# A Nanobody Against the Helix and Strand Face of a Monooxygenase Family Protein

A phenylalanine on a helix, with a tryptophan one turn away and a β-strand alongside, marks this binding site. The target is an antibiotic biosynthesis monooxygenase family protein from Cellvibrionaceae, and the binder is a 125-residue nanobody.

Target sequence: MIHVLIERELADGMVSTYEQLLKGALRRSFVVSGFIAGEAYSDIDNPHKRILWCKWRSLEDWQRWFHSEERDSLLRQMRPMLIGNEKITVLEH

Starting nanobody: QVQLVESGGGSVQAGGSLRLSCAASGNTDRLYKMGWFRQGPGKEREGVASIEISSGTTYYTDSVKGRFTISQDNAKNTIYLQMNSLKPEDTAMYFCAGIRPYVNNYLSKIFFKYWGRGTQVTVSS

Predicted complex (target, then binder):
């Protein structure tokens, strides 16, 4: 069982577009093998800083998703909404 | 699929230099980063240096800064690791690695998908 924290910074004017894209992606994630849960947060002091917390059954399940064509396509749509690249922290209990 | 092949390993005395090469073949057009990892006896595989292919941006682990230089030749789909002022603690199997997803994590092995078989570097005192 692992937790994945994903930090993203949103470009100006992209909050609604990002939130719609992410909501659809999280809804579709329930059919991804090993995905358990995901929740999105914003930093109180910097509302353009977003944190996605995900729970996965295993590191291997998450790595398969991370390298998948489905994720690659999602991140290509998302990249114009972001400043820089996402930072990912993978945690185990 | 991407295949990675390392070369240039060998034995050298402390203070010496070696240059490693890693040639990438296959579906290389979407590689985001390549890098070098190493695994010493009884140790975990650790990141050494990485390079973002499109921008040329480099990152180094602290213990090799100023001594090692990562570079690329995009026409040959090849990266290099110039290792100067080698120390016995640099003795390890050196692995080339590659990643397609864009991410700010520069040296963490869990994000890399493509791996070479490794080339041995031995530094004697």

Every structure and every effect described here comes from computational prediction rather than measurement. Numbering runs sequentially along each chain and follows no antibody scheme.

At the start, the nanobody relies mainly on its third binding loop, CDR3. Its Ile99, Pro101, Val103 and Phe111 gather around that phenylalanine, target Phe66, while its Asn104 and Asn105 lie along target residues Asn85 to Ile88. Each mutant is compared with the parent, meaning the best design so far.

## The helix at target Phe66 and His67

Q: Does F112Q in CDR3 bring about stronger predicted binding than the parent's?

A: No, predicted binding weakens greatly, and the parent stays. Binder Phe112 only grazes target His67, yet with glutamine the nanobody cannot be placed reliably. So light a contact does not explain the loss, though the ring may support the loop's own shape.

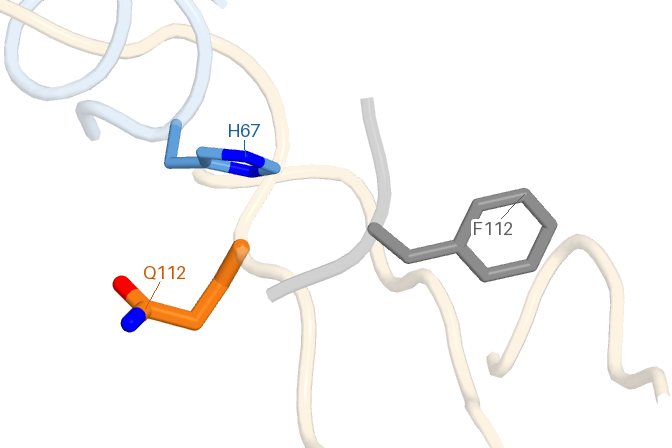
F112Q is overlaid on the parent's pose near target His67, with the old side chain gray, the new one orange and target residues blue. In every panel, a dashed line is a polar contact in that particular model; some don't hold up in repeat predictions, and the text doesn't count them.

Q: If P101Y is made in CDR3, would you expect a stronger or weaker binder?

A: Weaker, by prediction, so proline is kept. Binder Pro101 rests against target Phe66 and His67, and the mutant has no trustworthy bound position. A compact ring that restrains the backbone probably fits here better than a bulky tyrosine.

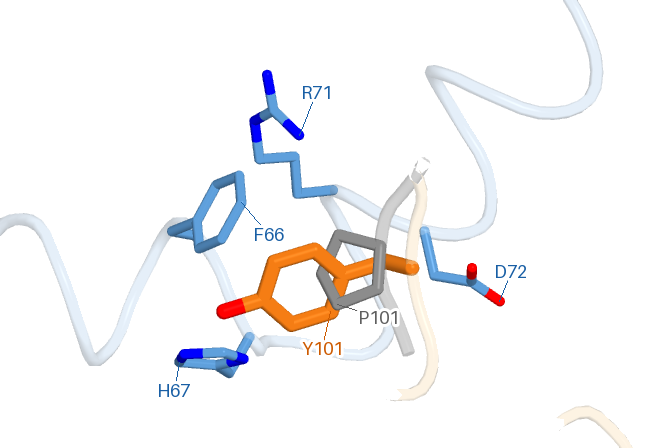
P101Y is overlaid on the parent's pose beside target Phe66, His67, Arg71 and Asp72.

## The target's strand and its surroundings

Q: Does modelled binding survive N104K in CDR3 intact?

A: No, it is predicted to weaken sharply, and the mutation is dropped. Binder Asn104 lies against target Asn85 and Lys87, hydrogen-bonds to the Asn85 backbone and pairs backbone to backbone with Glu86. The mutant's placement is uncertain. A positive charge beside target Lys87 may be unfavorable.

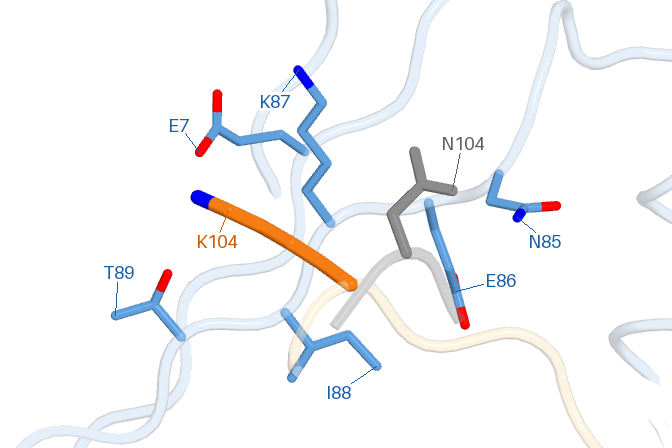
N104K is shown with target Glu7 and the stretch from Asn85 to Thr89.

Q: Does I110F in CDR3 strengthen predicted binding?

A: No, predicted binding weakens, and isoleucine stays. Binder Ile110 touches target Val90 while its backbone hydrogen-bonds to target Gln63. Phenylalanine yields no dependable complex. Both side chains are hydrophobic, which suggests that size and shape also matter here.

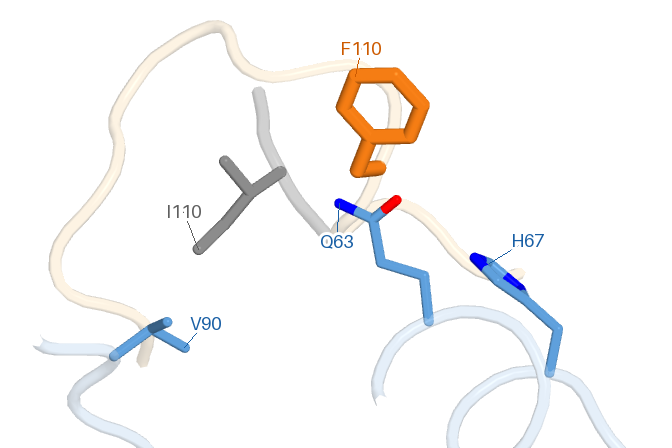
I110F is shown with target Gln63, His67 and Val90.

Q: With K33G in CDR1, would you call the result a stronger or weaker binder?

A: Stronger in the prediction, and this mutant becomes the parent. Neither lysine nor glycine at binder position 33 touches the target steadily, so the effect is probably indirect.

Contacts shift around target Asn85. Binder Glu52 and the Val103 backbone now hydrogen-bond to it, and binder Tyr102 leans on it. In exchange, binder Tyr32 loses its hydrogen bond and Asn104 its packing there, and Val103 leaves target Ile88. Removing a long side chain may let the loops settle differently.

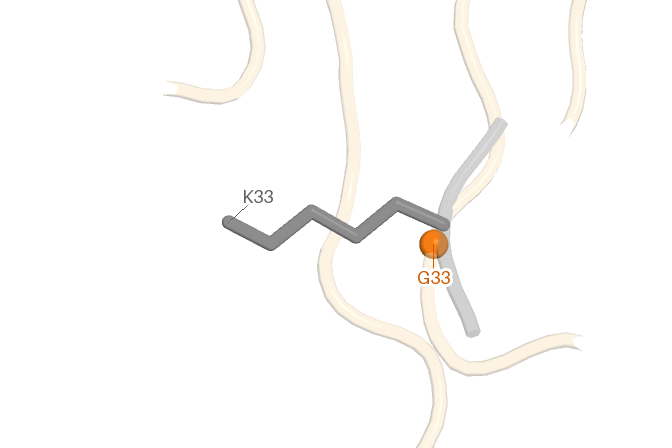
K33G is shown with no target residue near enough to draw.

Q: Does predicted binding come through I110Q intact?

A: No, it falls steeply in the model, and the parent is unchanged. Binder Ile110 meets target Val90 and Gln63, whereas the glutamine mutant finds no convincing placement. Taken with I110F, this suggests a need for a medium-sized hydrophobic side chain, a natural partner for valine.

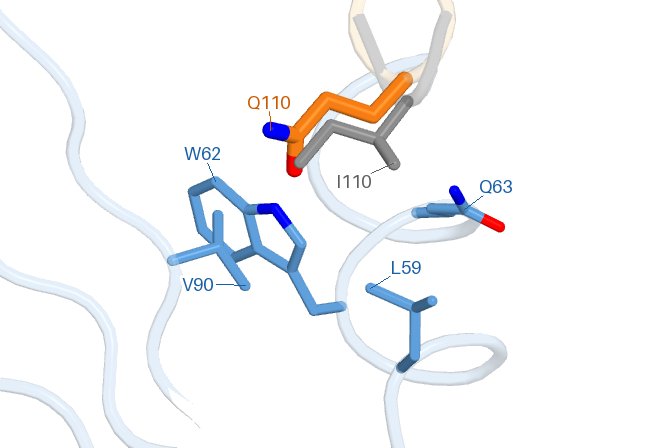
I110Q is shown with target Leu59, Trp62, Gln63 and Val90.

Q: Does N104K give stronger predicted binding now that the parent carries K33G?

A: No, predicted binding weakens, and asparagine stays. In this parent, binder Asn104 rests on target Lys87. Lysine instead lies against target Asn85 and pairs its backbone with Glu86. Binder Val103 regains target Ile88 but loses its backbone hydrogen bond to Asn85. The lost contact with target Lys87 is consistent with repulsion between like charges.

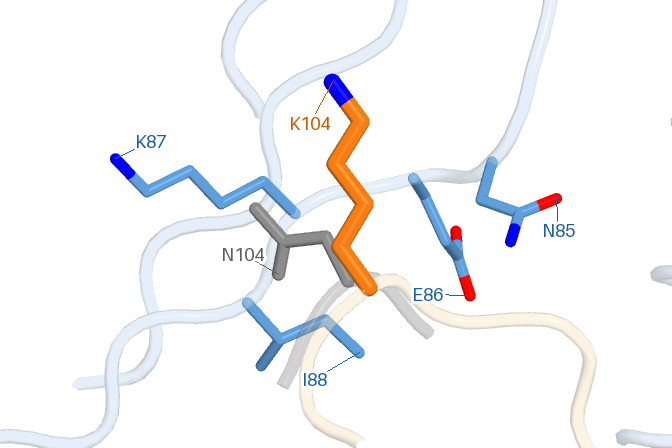
N104K is shown with target Asn85, Glu86, Lys87 and Ile88.

## The flanks at target His67 and Lys87

Q: If K113N is made near the end of CDR3, is the expected binder stronger or weaker?

A: Much weaker, as computed, so lysine is retained. Binder Lys113 lies against target His67, and with asparagine the model cannot settle on a complex. Lysine's long, flexible chain, its charge or both may be needed beside that ring.

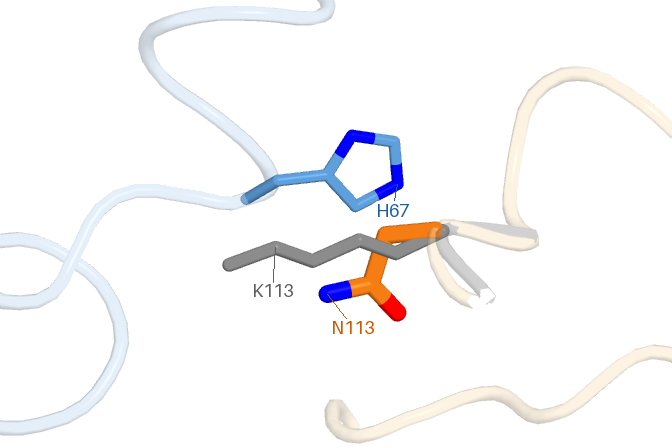
K113N is shown with target His67.

Q: Does modelled binding survive N104R intact?

A: No, it is predicted to weaken, and the parent stands. Like asparagine, binder Arg104 contacts target Lys87, and it adds hydrogen bonds to the backbones of target Asn85 and Glu86. Those bonds may be outweighed by the cost of a long cationic side chain beside a lysine.

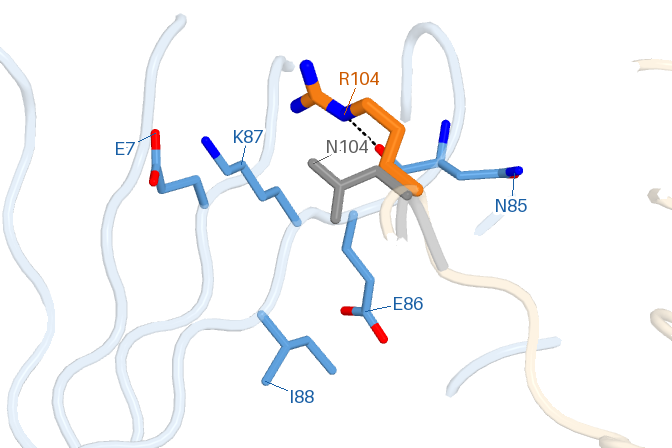
N104R is shown with target Glu7 and Asn85 through Ile88.

Q: Does N104G bring about stronger predicted binding than the parent's?

A: No, modelled binding weakens, and glycine is not adopted. Binder Gly104 pairs with the backbone of target Glu86 but has no side chain to lay against Lys87. Binder Val103 also loses its backbone hydrogen bond to target Asn85. Avoiding positive charge is apparently not enough, as the position also seems to need some bulk.

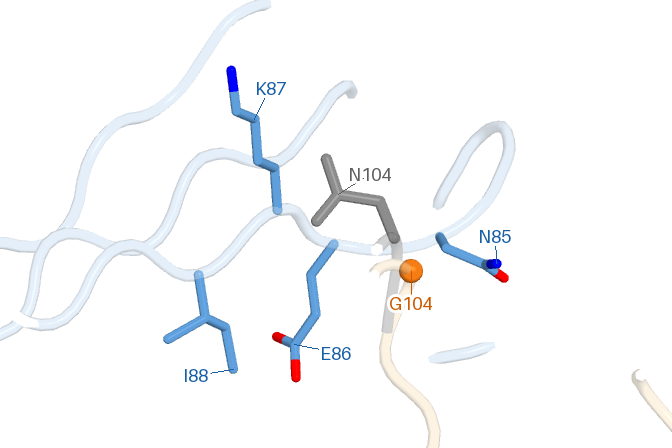
N104G is shown with target Asn85, Glu86, Lys87 and Ile88.

## The acidic patch at target Glu69 and Asp72

Q: With R100Y in CDR3, would you predict a stronger or weaker binder?

A: Weaker, according to the model, so arginine stays. In this parent, binder Arg100 forms a salt bridge with target Glu69, hydrogen-bonds to the His67 backbone and touches Asp72. Tyrosine keeps only the Asp72 contact. Losing the polar interactions probably accounts for the decline.

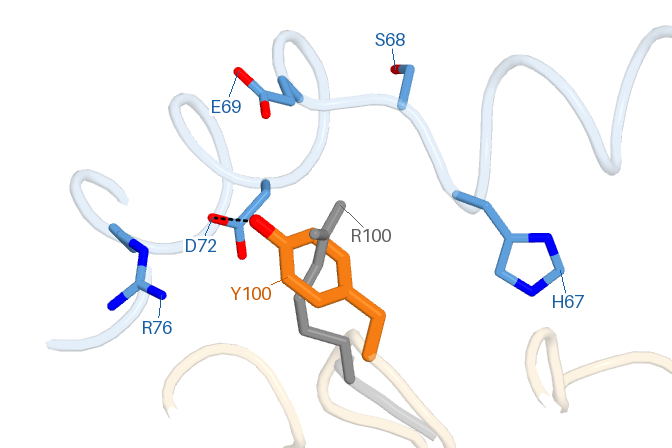
R100Y is shown with target His67, Ser68, Glu69, Asp72 and Arg76.

Q: Is predicted binding left intact by R100I?

A: No, computed binding declines, and the parent is kept. Binder Ile100 still touches target Asp72, but its hydrocarbon side chain cannot replace arginine's bonds to target Glu69 and His67. Packing alone seems a poor match for this acidic surface.

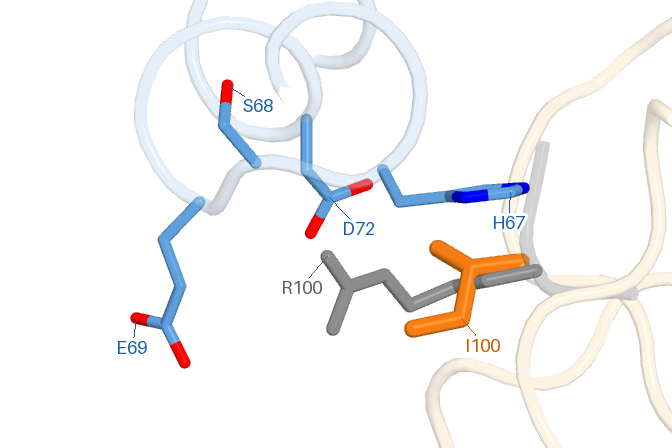
R100I is shown with target His67, Ser68, Glu69 and Asp72.

## The hydrophobic center and target Ile88

Q: Does F111Y in CDR3 lead to stronger predicted binding?

A: No, predicted binding weakens, and phenylalanine remains. Binder Phe111 nestles among target Trp62, Phe66 and Ile88. Tyrosine keeps these contacts and adds a hydrogen bond to the Ile88 backbone, so the contacts alone do not explain the result. Burying a hydroxyl may cost more than its bond repays.

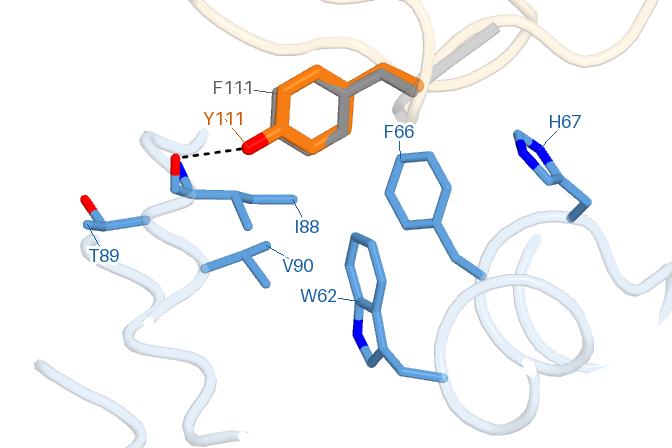
F111Y is shown with target Trp62, Phe66, His67 and Ile88 through Val90.

Q: If N104H is made, would you call the result a stronger or weaker binder?

A: Stronger, by prediction, and N104H joins K33G in the parent. Binder His104 keeps asparagine's contact with target Lys87, pairs with the Glu86 backbone, touches Ile88 and hydrogen-bonds to its backbone. The lysine, arginine and glycine mutants also pair with target Glu86, so that bond does not set histidine apart. Its compact, largely uncharged ring may simply fit the strand better.

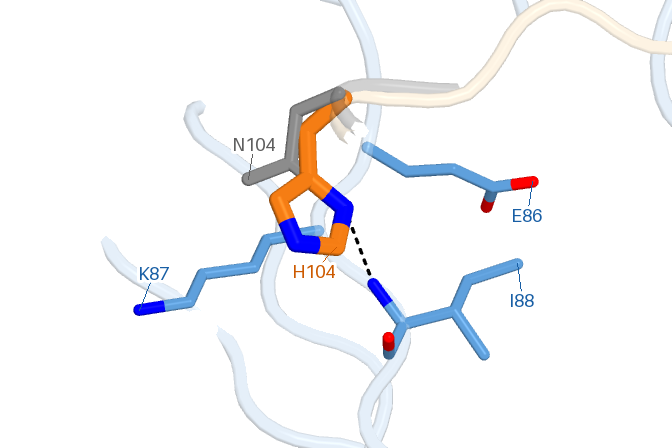
N104H is shown with target Glu86, Lys87 and Ile88.

Q: Does modelled binding survive F111V intact?

A: No, it is predicted to weaken greatly, and the mutation is discarded. Binder Phe111 spans target Trp62, Phe66 and Ile88, with a hydrogen bond from its backbone to target His67. Valine leaves the bound arrangement in doubt, probably because it is too small for the space. Together with F111Y, this points to a large, wholly nonpolar ring.

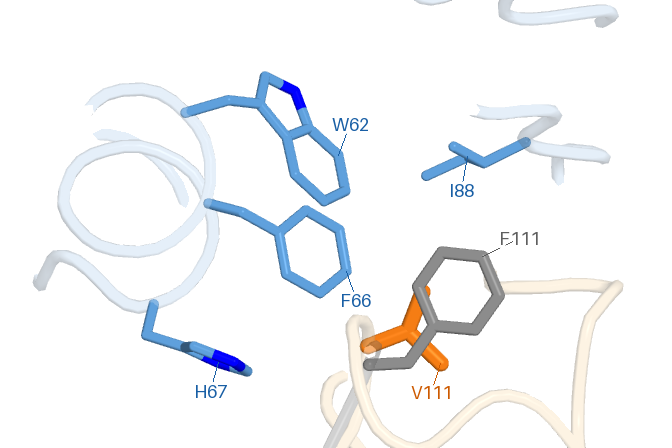
F111V is shown with target Trp62, Phe66, His67 and Ile88.

## The helical face from target Phe66 to Arg79

Q: Does K113H bring about stronger predicted binding than the parent's?

A: No, predicted binding weakens sharply, and lysine stays. Binder His113 touches target His67, as lysine does. Elsewhere, binder Arg100 gains contact with target Asp72, while binder Glu52 and Tyr102 lose their hold on target Asn85. Histidine and asparagine both lack lysine's reach and dependable charge, which may help seat the whole nanobody.

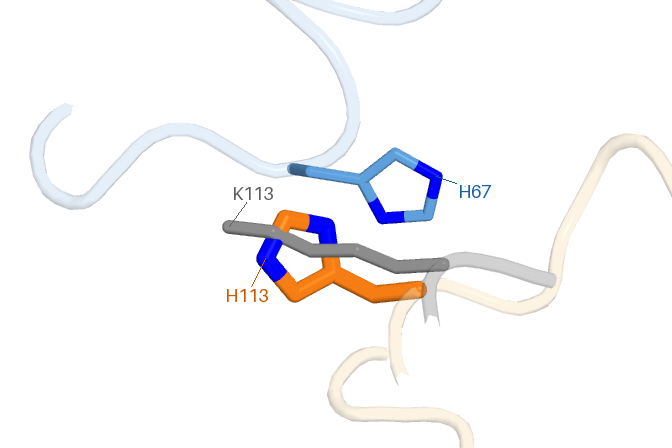
K113H is shown with target His67.

Q: With R100K, would you expect a stronger or weaker binder?

A: Weaker in the model, so the parent keeps arginine. Binder Arg100 bonds to target Glu69 and the His67 backbone, while lysine makes no lasting target contact. Positive charge alone therefore seems insufficient. All the substitutions here suggest a need for arginine's reach and its forked, hydrogen-bonding tip.

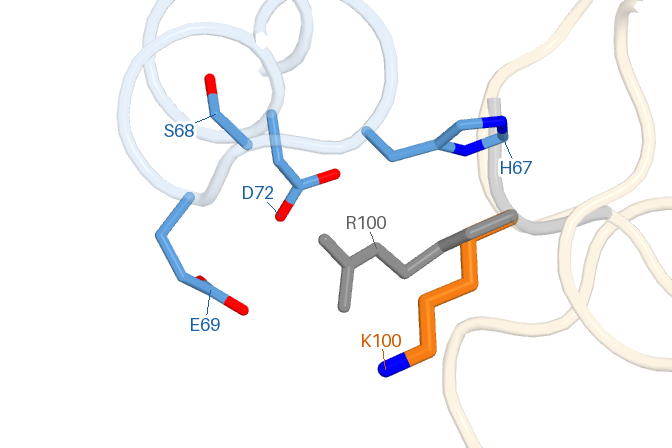
R100K is shown with target His67, Ser68, Glu69 and Asp72.

Q: Does predicted binding come through Y102E in CDR3 intact?

A: No, modelled binding weakens, and tyrosine is retained. Binder Tyr102 lies against target Arg79 and Asn85. Glutamate trades that packing for a salt bridge with Arg79, and binder Lys113 gains a hydrogen bond to the backbone of target His67. A salt bridge that competes with water may be worth less than the ring's broad contact.

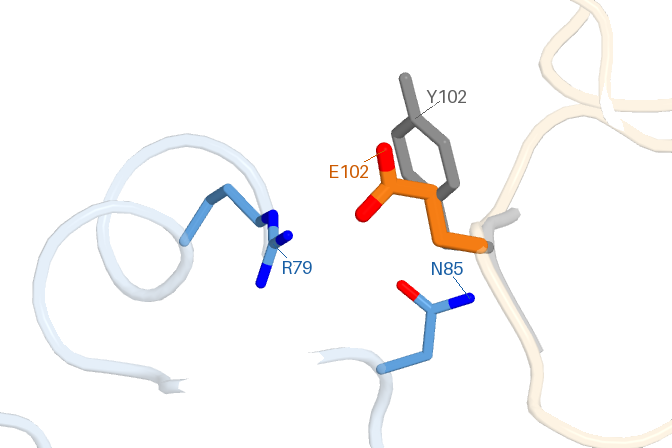
Y102E is shown with target Arg79 and Asn85.

Q: Does I99T near the start of CDR3 strengthen predicted binding?

A: Yes, much stronger binding is predicted, and the mutation is carried forward. Binder Ile99 only brushes target Phe66 in the parent, and Thr99 only brushes target His67. Binder His104 meanwhile loses its packing and hydrogen bond with target Ile88, so these appear dispensable. The contacts do not explain the gain, though a smaller, more polar residue may help the loop take a favorable shape.

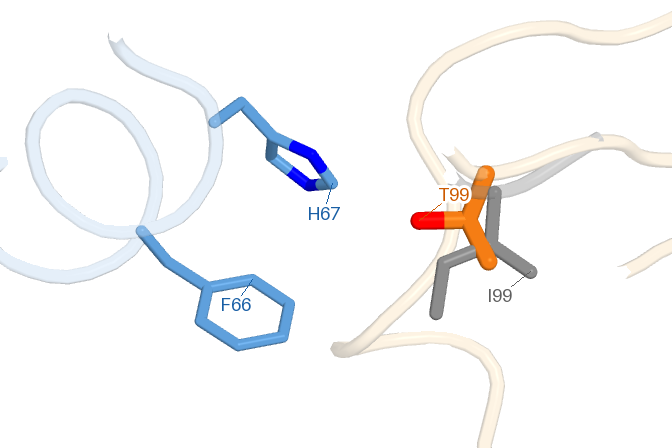
I99T is shown with target Phe66 and His67.

## The whole interface

The best design overall carries K33G, I99T and N104H. Its interface is modelled with confidence, and it is predicted to bind far better than the starting nanobody.

Final nanobody: QVQLVESGGGSVQAGGSLRLSCAASGNTDRLYGMGWFRQGPGKEREGVASIEISSGTTYYTDSVKGRFTISQDNAKNTIYLQMNSLKPEDTAMYFCAGTRPYVHNYLSKIFFKYWGRGTQVTVSS

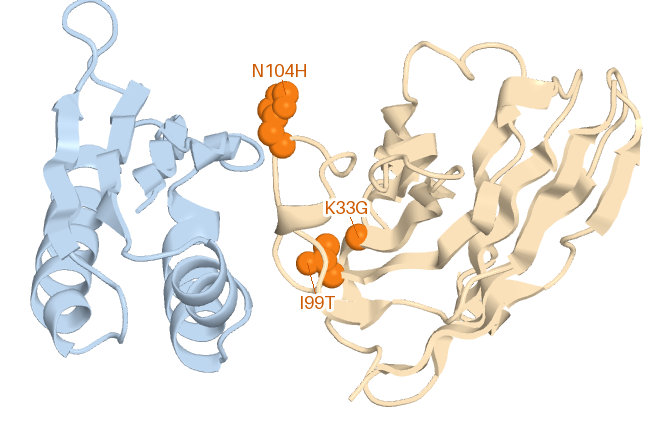
The final complex is shown with the target pale blue, the binder pale orange and the mutations K33G, I99T and N104H as orange spheres.

The predictions favor a hydrophobic center built from CDR3. Binder Phe111 covers target Trp62, Phe66 and Ile88, compact Pro101 and Val103 close around Phe66, and aliphatic Ile110 meets target Val90.

Around that center, they favor arginine at binder position 100 for target Glu69, tyrosine at 102 for target Arg79 and Asn85, histidine at 104 beside target Lys87, and lysine at 113 against target His67. Binder Arg30 forms salt bridges with target Glu69 and Asp72 despite the nearby like charge of Arg76, and binder Glu52 hydrogen-bonds to target Asn85, though no mutant tests either. Glycine at binder position 33 and threonine at 99 are favored with little or no target contact, perhaps through loop shape.

In the binder, the predictions argue against long positive side chains or glycine at 104, a hydroxyl or a small side chain at 111, and aromatic bulk at 101 or 110. They also disfavor glutamine at 110 or 112, shorter replacements for Lys113, and exchanging Arg100 even for lysine. A new hydrogen bond or salt bridge, such as glutamate offers at 102, is not by itself enough to improve predicted binding.